The target is a cyclic nucleotide-binding domain protein from Bacteriovorax sp. Seq25_V. Its site spans several strands, their neighbouring loops and a short stretch of helix, and the binder is a 66-residue minibinder with three helices. Every structure and binding outcome here is computed rather than measured.

Target: MTFDIEDNTLHQLRERGEHITYTATSNLFYEGQIPVVAYLVISGNIHLTKNKKIKKTIGSGCLLGVKELLNNQPVNYSAVIMPGSDICFLSRSDFNEIIENEDDLSDKISQLLAI

Starting design: NSMTAEEAAKIIEALIAEMGKKVTKETKKDVLKKLNDMLANVEITPEEQQELQELTDRLIEMIKSQ

Predicted complex (target, then binder):
Amino acid sequence: MTFDIEDNTLHQLRERGEHITYTATSNLFYEGQIPVVAYLVISGNIHLTKNKKIKKTIGSGCLLGVKELLNNQPVNYSAVIMPGSDICFLSRSDFNEIIENEDDLSDKISQLLAI
Amino acid sequence: NSMTAEEAAKIIEALIAEMGKKVTKETKKDVLKKLNDMLANVEITPEEQQELQELTDRLIEMIKSQ
């Protein structure tokens, strides 16, 4: 499940995670995997695929795998990141810290998980 | 080529050991890239995923502490 997030929330989340730039096409995860991190797209493009067909292309401000990460559930799509993309990795511990702060960011993340 | 949970756990433990040495900004980026490459290739059961998740959380905490 993916979420488009607003710029202020994006800015706050990117400060919490670790960043990596992809220089080649790479798989972030495959359909059926339970994610061990979530991914926030800072810039670039990710292709969401099912049965080896592109179902959606996503870019900056999209958060991938957070519901599945926190609920220990498998993803139902694969994600392929295009070269030149910047991704922020967010762990379960990162989200637990955010939720414990009980601030506006915590409220927004909790609201996403309720969907 | 898929990777077993045992192989993945060994890779994460080696990355944790690498983070226990002298660490530069380039070391952190290299470790994160290796972690992601490994996670994209592992095929494991939901039970096995929990162990990898705990190891991954530990590694990321070490990266953040540097």

We begin with Q49M in the binder's third helix, where glutamine rests against target I34. Following this change, the complex shows improved predicted binding, making it the working design. The binder shifts, and its K28 gains a salt bridge to target E18. Methionine still touches I34 and is plausibly a better, greasier partner for it.

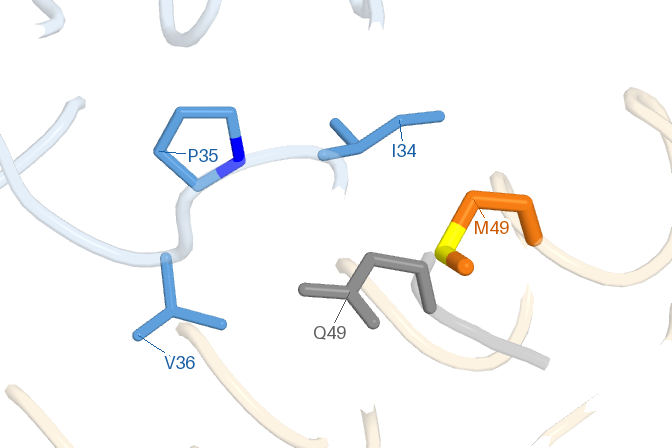
Q49M beside target I34, P35 and V36, with the old side chain gray, the new one orange and target residues blue. Only one of the repeated predictions is pictured each time, with dashes for its possible hydrogen bonds; some don't hold up in repeat predictions, and the text doesn't count them.

The next step pairs E61Q with K64R. Binder E61 hydrogen-bonds to target S91, while K64 lies against target E18 and F89 and forms a salt bridge with D94. The model estimates that the pair sharply diminishes binding, so it is dropped. No reliable pose emerges to show which change is responsible.

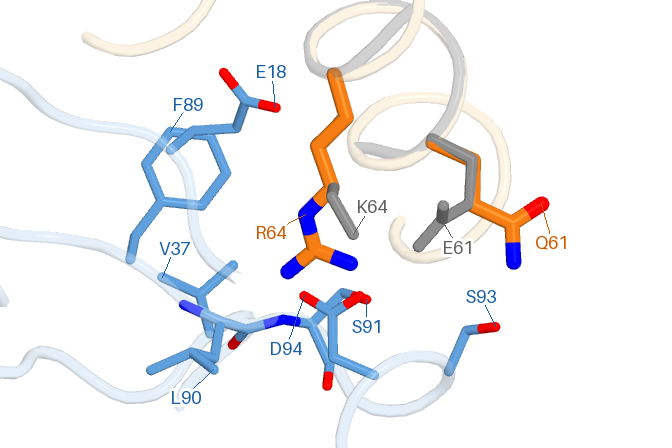
E61Q and K64R overlaid on the earlier pose, near target F89, S91 and D94.

M62L alters a third-helix residue with no lasting target contact. Against the working design, this variant is predicted to bind tighter, and it is kept. Leucine makes no lasting contact either, but binder N36 and K64 gain hydrogen bonds to target Q33 and S91. Any benefit is presumably indirect.

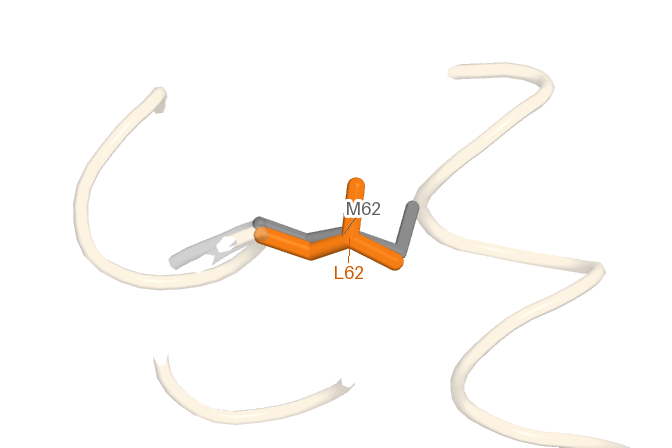
M62L, with no target residue close enough to draw.

A5P, away from the interface, comes with K28R, at the lysine paired with target E18. With both in place, predicted binding is impaired, and neither stays. The binder moves and the arginine only grazes E18. The lost salt bridge may matter, though so may a proline in the first helix.

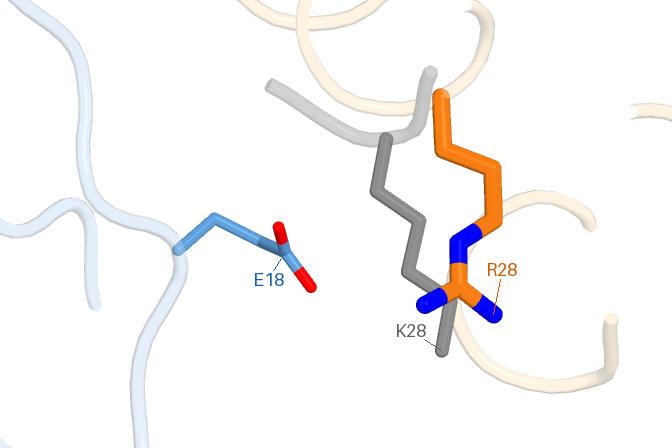
K28R near target E18, with the old binder overlaid on the new pose.

Now come N36D, Q50D, I63L and K64R. Binder N36 hydrogen-bonds to the target's Q33, Y39 and L28 backbone, Q50 and I63 brush target N72 and F89, and K64 holds target F89, S91 and D94. The model expects this set to weaken binding greatly, and it is discarded. In a shifted pose, D50 gains a salt bridge to target R92, but D36 abandons the asparagine's partners for target I20, Y22 and F89. Aspartate's side chain cannot donate a hydrogen bond, which may contribute.

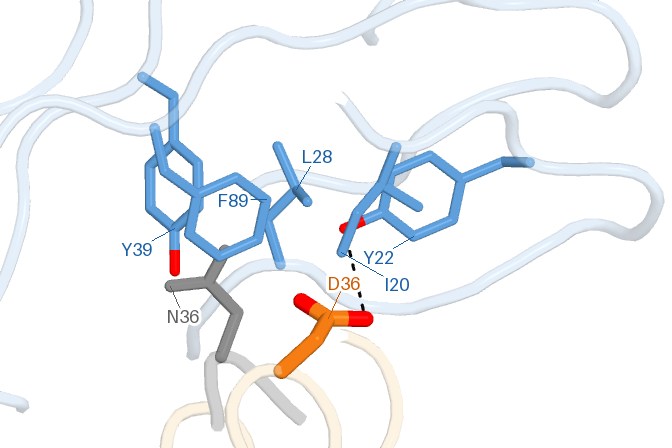
N36D among target I20, Y22, L28, Y39 and F89, with the old binder overlaid on the new pose.

N36D returns with D57N, altering that same hydrogen-bonding asparagine and an aspartate paired with target R92. This variant is predicted to bind far more weakly and is set aside. The model cannot place it with confidence. Losing either the amide at 36 or the charge at 57 could be to blame.

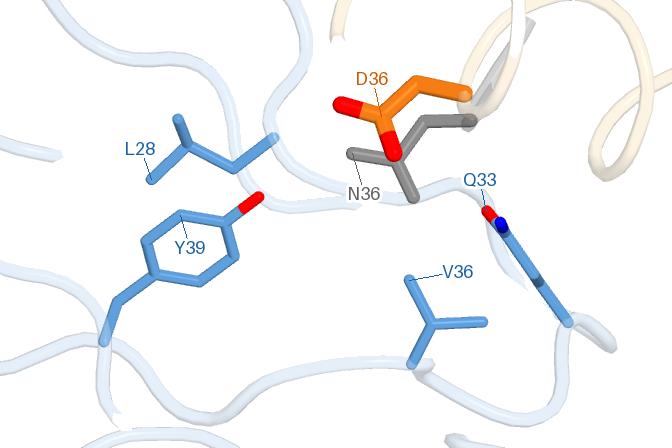
N36D overlaid on the earlier pose, near target L28, Q33, V36 and Y39.

Q53L replaces a third-helix glutamine that hydrogen-bonds to target N72 and leans on R92. Afterwards, predicted binding is essentially unchanged, so the working design stands. Leucine nestles against target I34 and N72, apparently trading a polar contact for packing of similar worth.

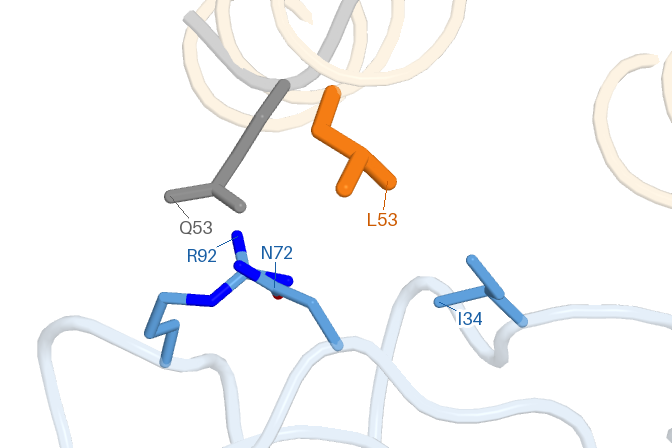
Q53L among target I34, N72 and R92.

Q53L is then combined with D30N, K33I and L39M in the second helix. Binder D30 has no regular partner, K33 skims target S26 and Y30, and L39 skims target Q33 and V36. The model estimates that the group boosts binding, and all four carry forward. M39 now sits firmly on Q33 and V36, L53 again meets I34 and N72, and I33 only brushes S26. Methionine's longer reach may help, but its contribution is not isolated.

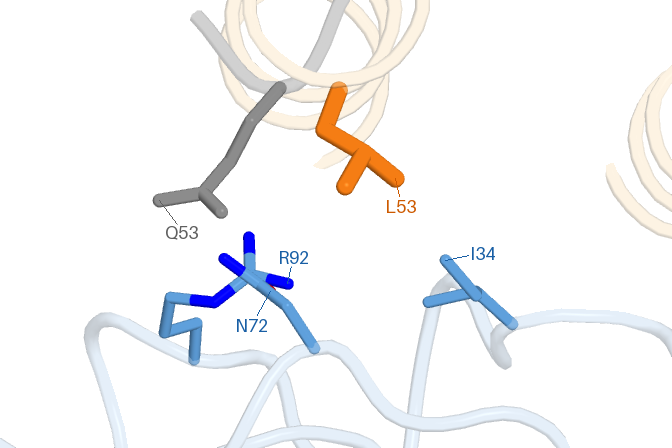
Q53L, as part of the combined change, beside target I34, N72 and R92.

The following step makes I16L, M49F, T56S and K64L. Binder I16 is off the interface, M49 covers target I34, T56 touches target V36, and K64 engages target F89 and D94. The variant is expected to bind much more weakly and is not kept. The pose moves, with F49 still on I34, S56 hardly reaching V36 and L64 lying against target E18. Lost packing and the missing salt bridge to D94 are both plausible costs.

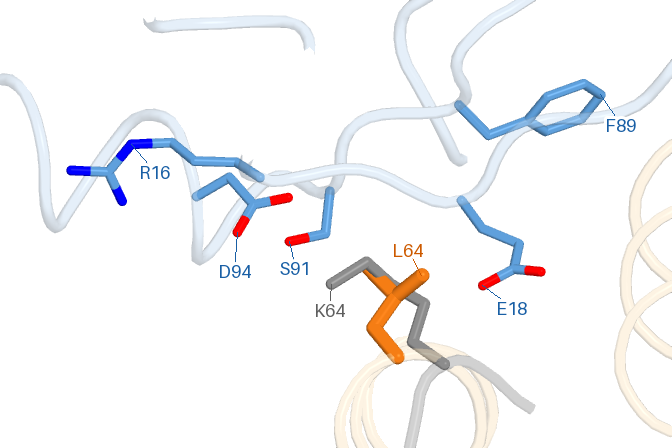
K64L near target R16, E18, F89, S91 and D94.

S2P changes a residue at the binder's N-terminus that has no stable contact. The complex shows about the same predicted binding, and serine stays. Proline finds no partner either, so this end seems to matter little.

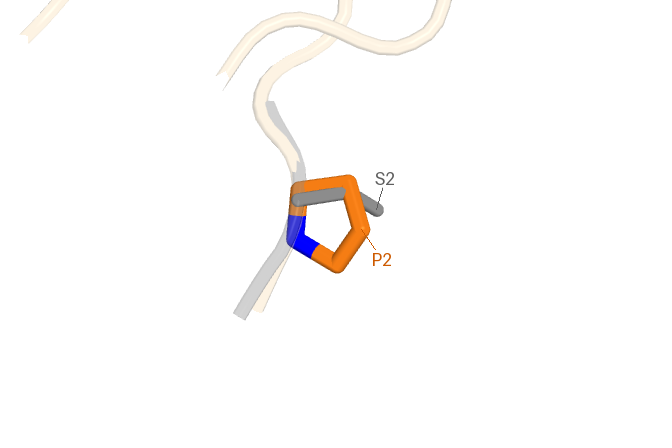
S2P, with no target residue within drawing range.

G20L and K34R alter two more binder positions without persistent contacts. By the model's estimate they strengthen binding, and both join the working design. Neither engages the target, but binder K29 gains a hydrogen bond to target T23, and binder L32 and I33 settle onto target Y39 and Y22. Replacing a flexible glycine might steady the first helix, though the contacts cannot establish that.

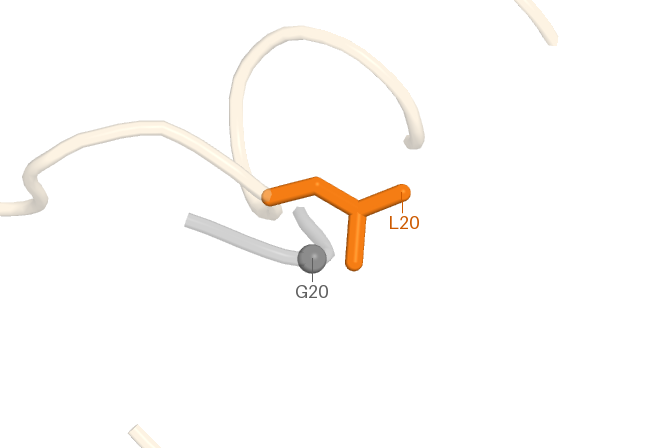
G20L, with no target residue near enough to show.

K28R is tried with N36Q, changing the partner of target E18 and the asparagine bonded to target L28, Q33 and Y39. This variant is predicted to bind more weakly, so it is left behind. Both longer side chains keep those partners and even add contacts, while binder K29 loses target T23 and binder M39 loses Q33. Perhaps the extra length disturbs the neighbours.

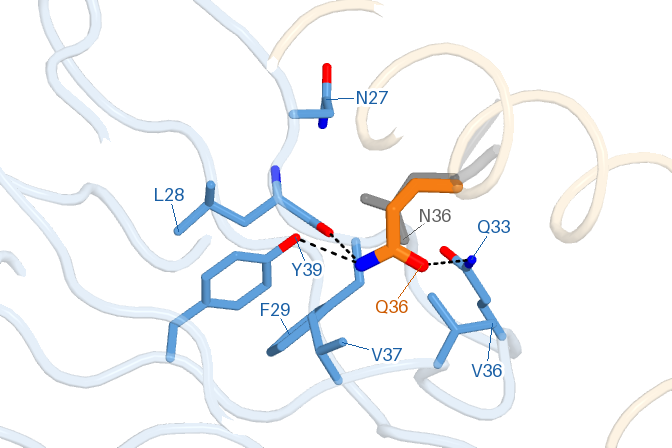
N36Q among target L28, Q33, V36, V37 and Y39.

T56L and I60V change third-helix residues that rest on target V36 and on target V37 and S91, respectively. Following the pair, predicted binding falls steeply, and both are dropped. V60 keeps its partners, but L56 scarcely meets V36, and binder L53 comes off target I34. This patch may depend on shape more than greasiness.

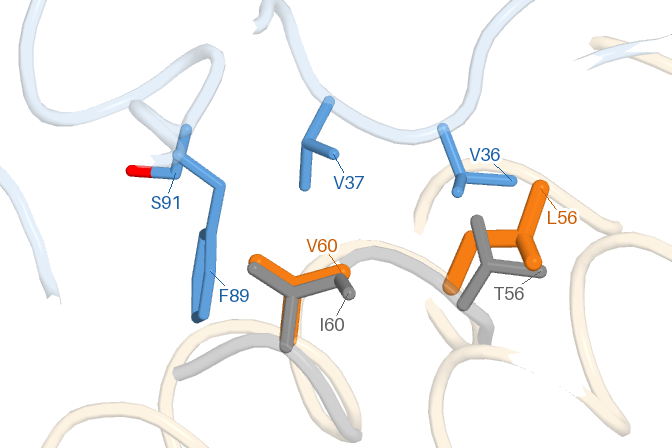
T56L and I60V beside target V36, V37, F89 and S91.

L35I and M39Q act on two second-helix residues that touch target V36, with M39 also covering target Q33. The model estimates a large loss of binding, and the working design stays. I35 loses steady contact, while Q39 stays on V36 and hydrogen-bonds to its backbone. Binder T56 also leaves V36, suggesting that the new bond cannot replace a snug enclosure around this valine.

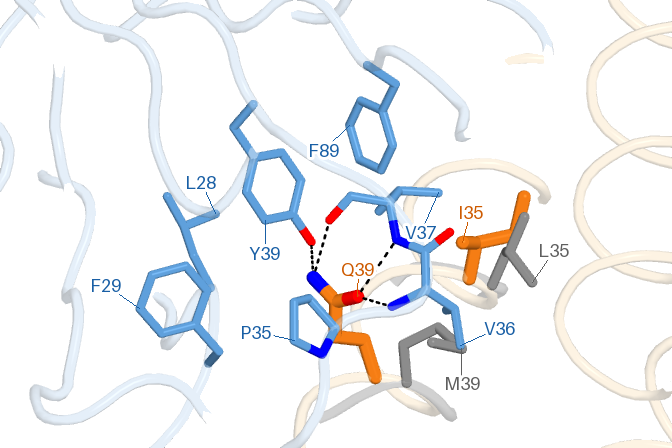
L35I and M39Q around target P35, V36 and V37, with the old binder overlaid on the new pose.

K64P, alone, replaces the lysine that touches target F89, hydrogen-bonds to S91 and pairs with D94. The variant is predicted to bind far more weakly and is discarded. Proline holds none of these contacts, and the binder shifts. The lysine looks like an anchor, although proline may also distort the end of the helix.

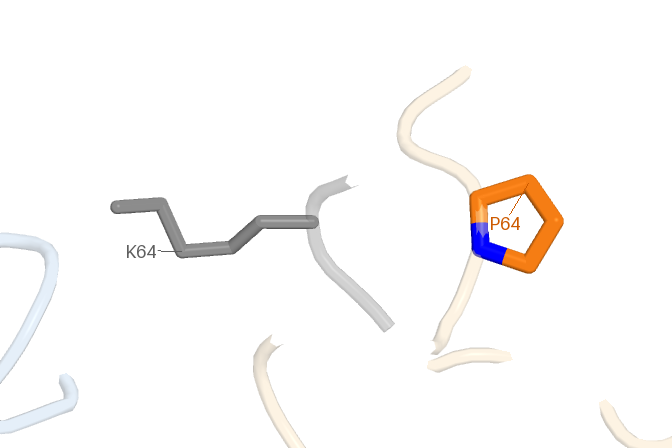
K64P with the old binder overlaid on the new pose and no target residue close enough to draw.

A14E puts a charge at a first-helix position with no sustained target contact. Predicted binding remains much the same, and alanine is retained. The glutamate also stays off the target, which probably explains the indifference.

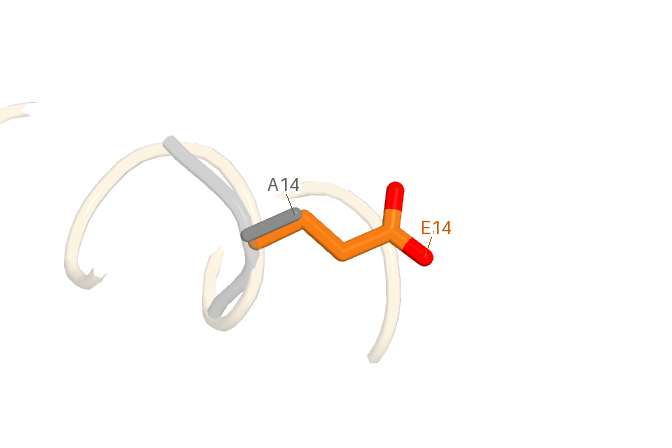
A14E, with no target residue in drawing range.

Next are K29R, N36V, D57E and K64M. Binder K29 touches target I20, Y22 and T23, N36 bonds to target L28, Q33 and Y39, D57 pairs with target R92, and K64 holds target F89, S91 and D94. The model estimates that binding is greatly diminished, and none is kept. In the altered pose, R29 reaches target E18 and E57 retains R92. V36 and M64 on the binder offer only packing, so their lost polar bonds are likely contributors.

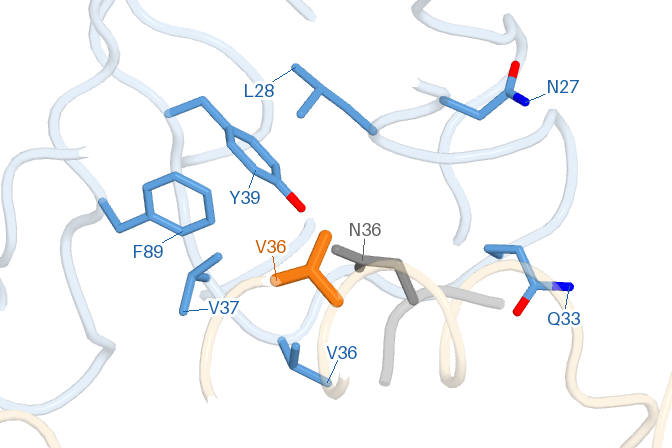
N36V among target L28, Q33, Y39 and F89.

V23P changes a binder loop residue clear of the target, and D37M replaces an aspartate that hydrogen-bonds to and lies against target Y30. This variant is predicted to bind tighter and becomes the working design. Methionine keeps the packing without the bond, while proline makes no lasting contact. A nonpolar partner may suit the tyrosine ring, or proline may stiffen the loop.

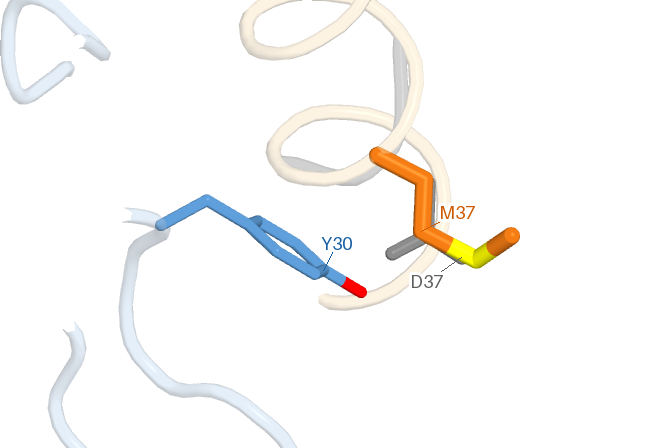
D37M beside target Y30.

I33S shrinks a second-helix residue that sits on target Y22 and S26. Following it, the complex shows roughly unchanged predicted binding, so isoleucine stays. Serine merely grazes S26, suggesting that this packing is dispensable.

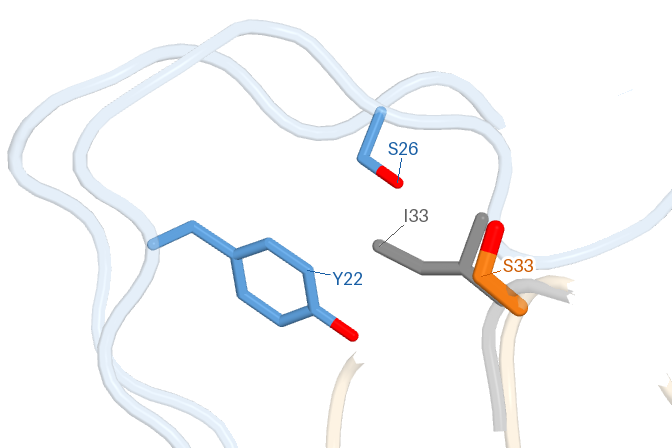
I33S beside target Y22 and S26.

The best design overall carries G20L, V23P, D30N, K33I, K34R, D37M, L39M, Q49M, Q53L and M62L. It is predicted to bind far better than the start, with a confidently modelled interface.

Final design: NSMTAEEAAKIIEALIAEMLKKPTKETKKNVLIRLNMMMANVEITPEEMQELLELTDRLIELIKSQ

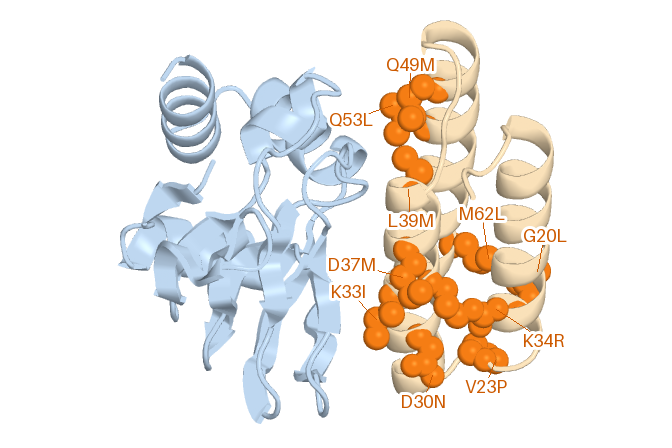
The final complex, with the target pale blue, the binder pale orange and side chains that differ from the start as orange spheres.

For this target, the predictions favor well-fitted packing from the binder's second and third helices. Binder L35, M39 and T56 surround target V36, M49 and L53 cover target I34, and I60 meets target V37. Binder L32 lies on target Y39 and F89, and M37 on target Y30. Methionine at 49 is favored over glutamine on its own evidence, whereas those at 37 and 39 arrived with other changes.

Around that packing, the predictions favor keeping specific polar partners: binder N36 for the target's L28 backbone, Q33 and Y39, and binder K64 for target S91 and D94. Binder K28 and D57 supply opposite charges for target E18 and R92, while K29 and E61 hydrogen-bond to target T23 and S91. Every variant that replaced N36 or K64 fared worse, though only K64P was tested alone. The model argues against those replacements and against reshaping the side chains around target V36. It leaves more freedom at binder positions 2, 14, 33 and 53, and suggests that residues off the interface, such as 62, can still help.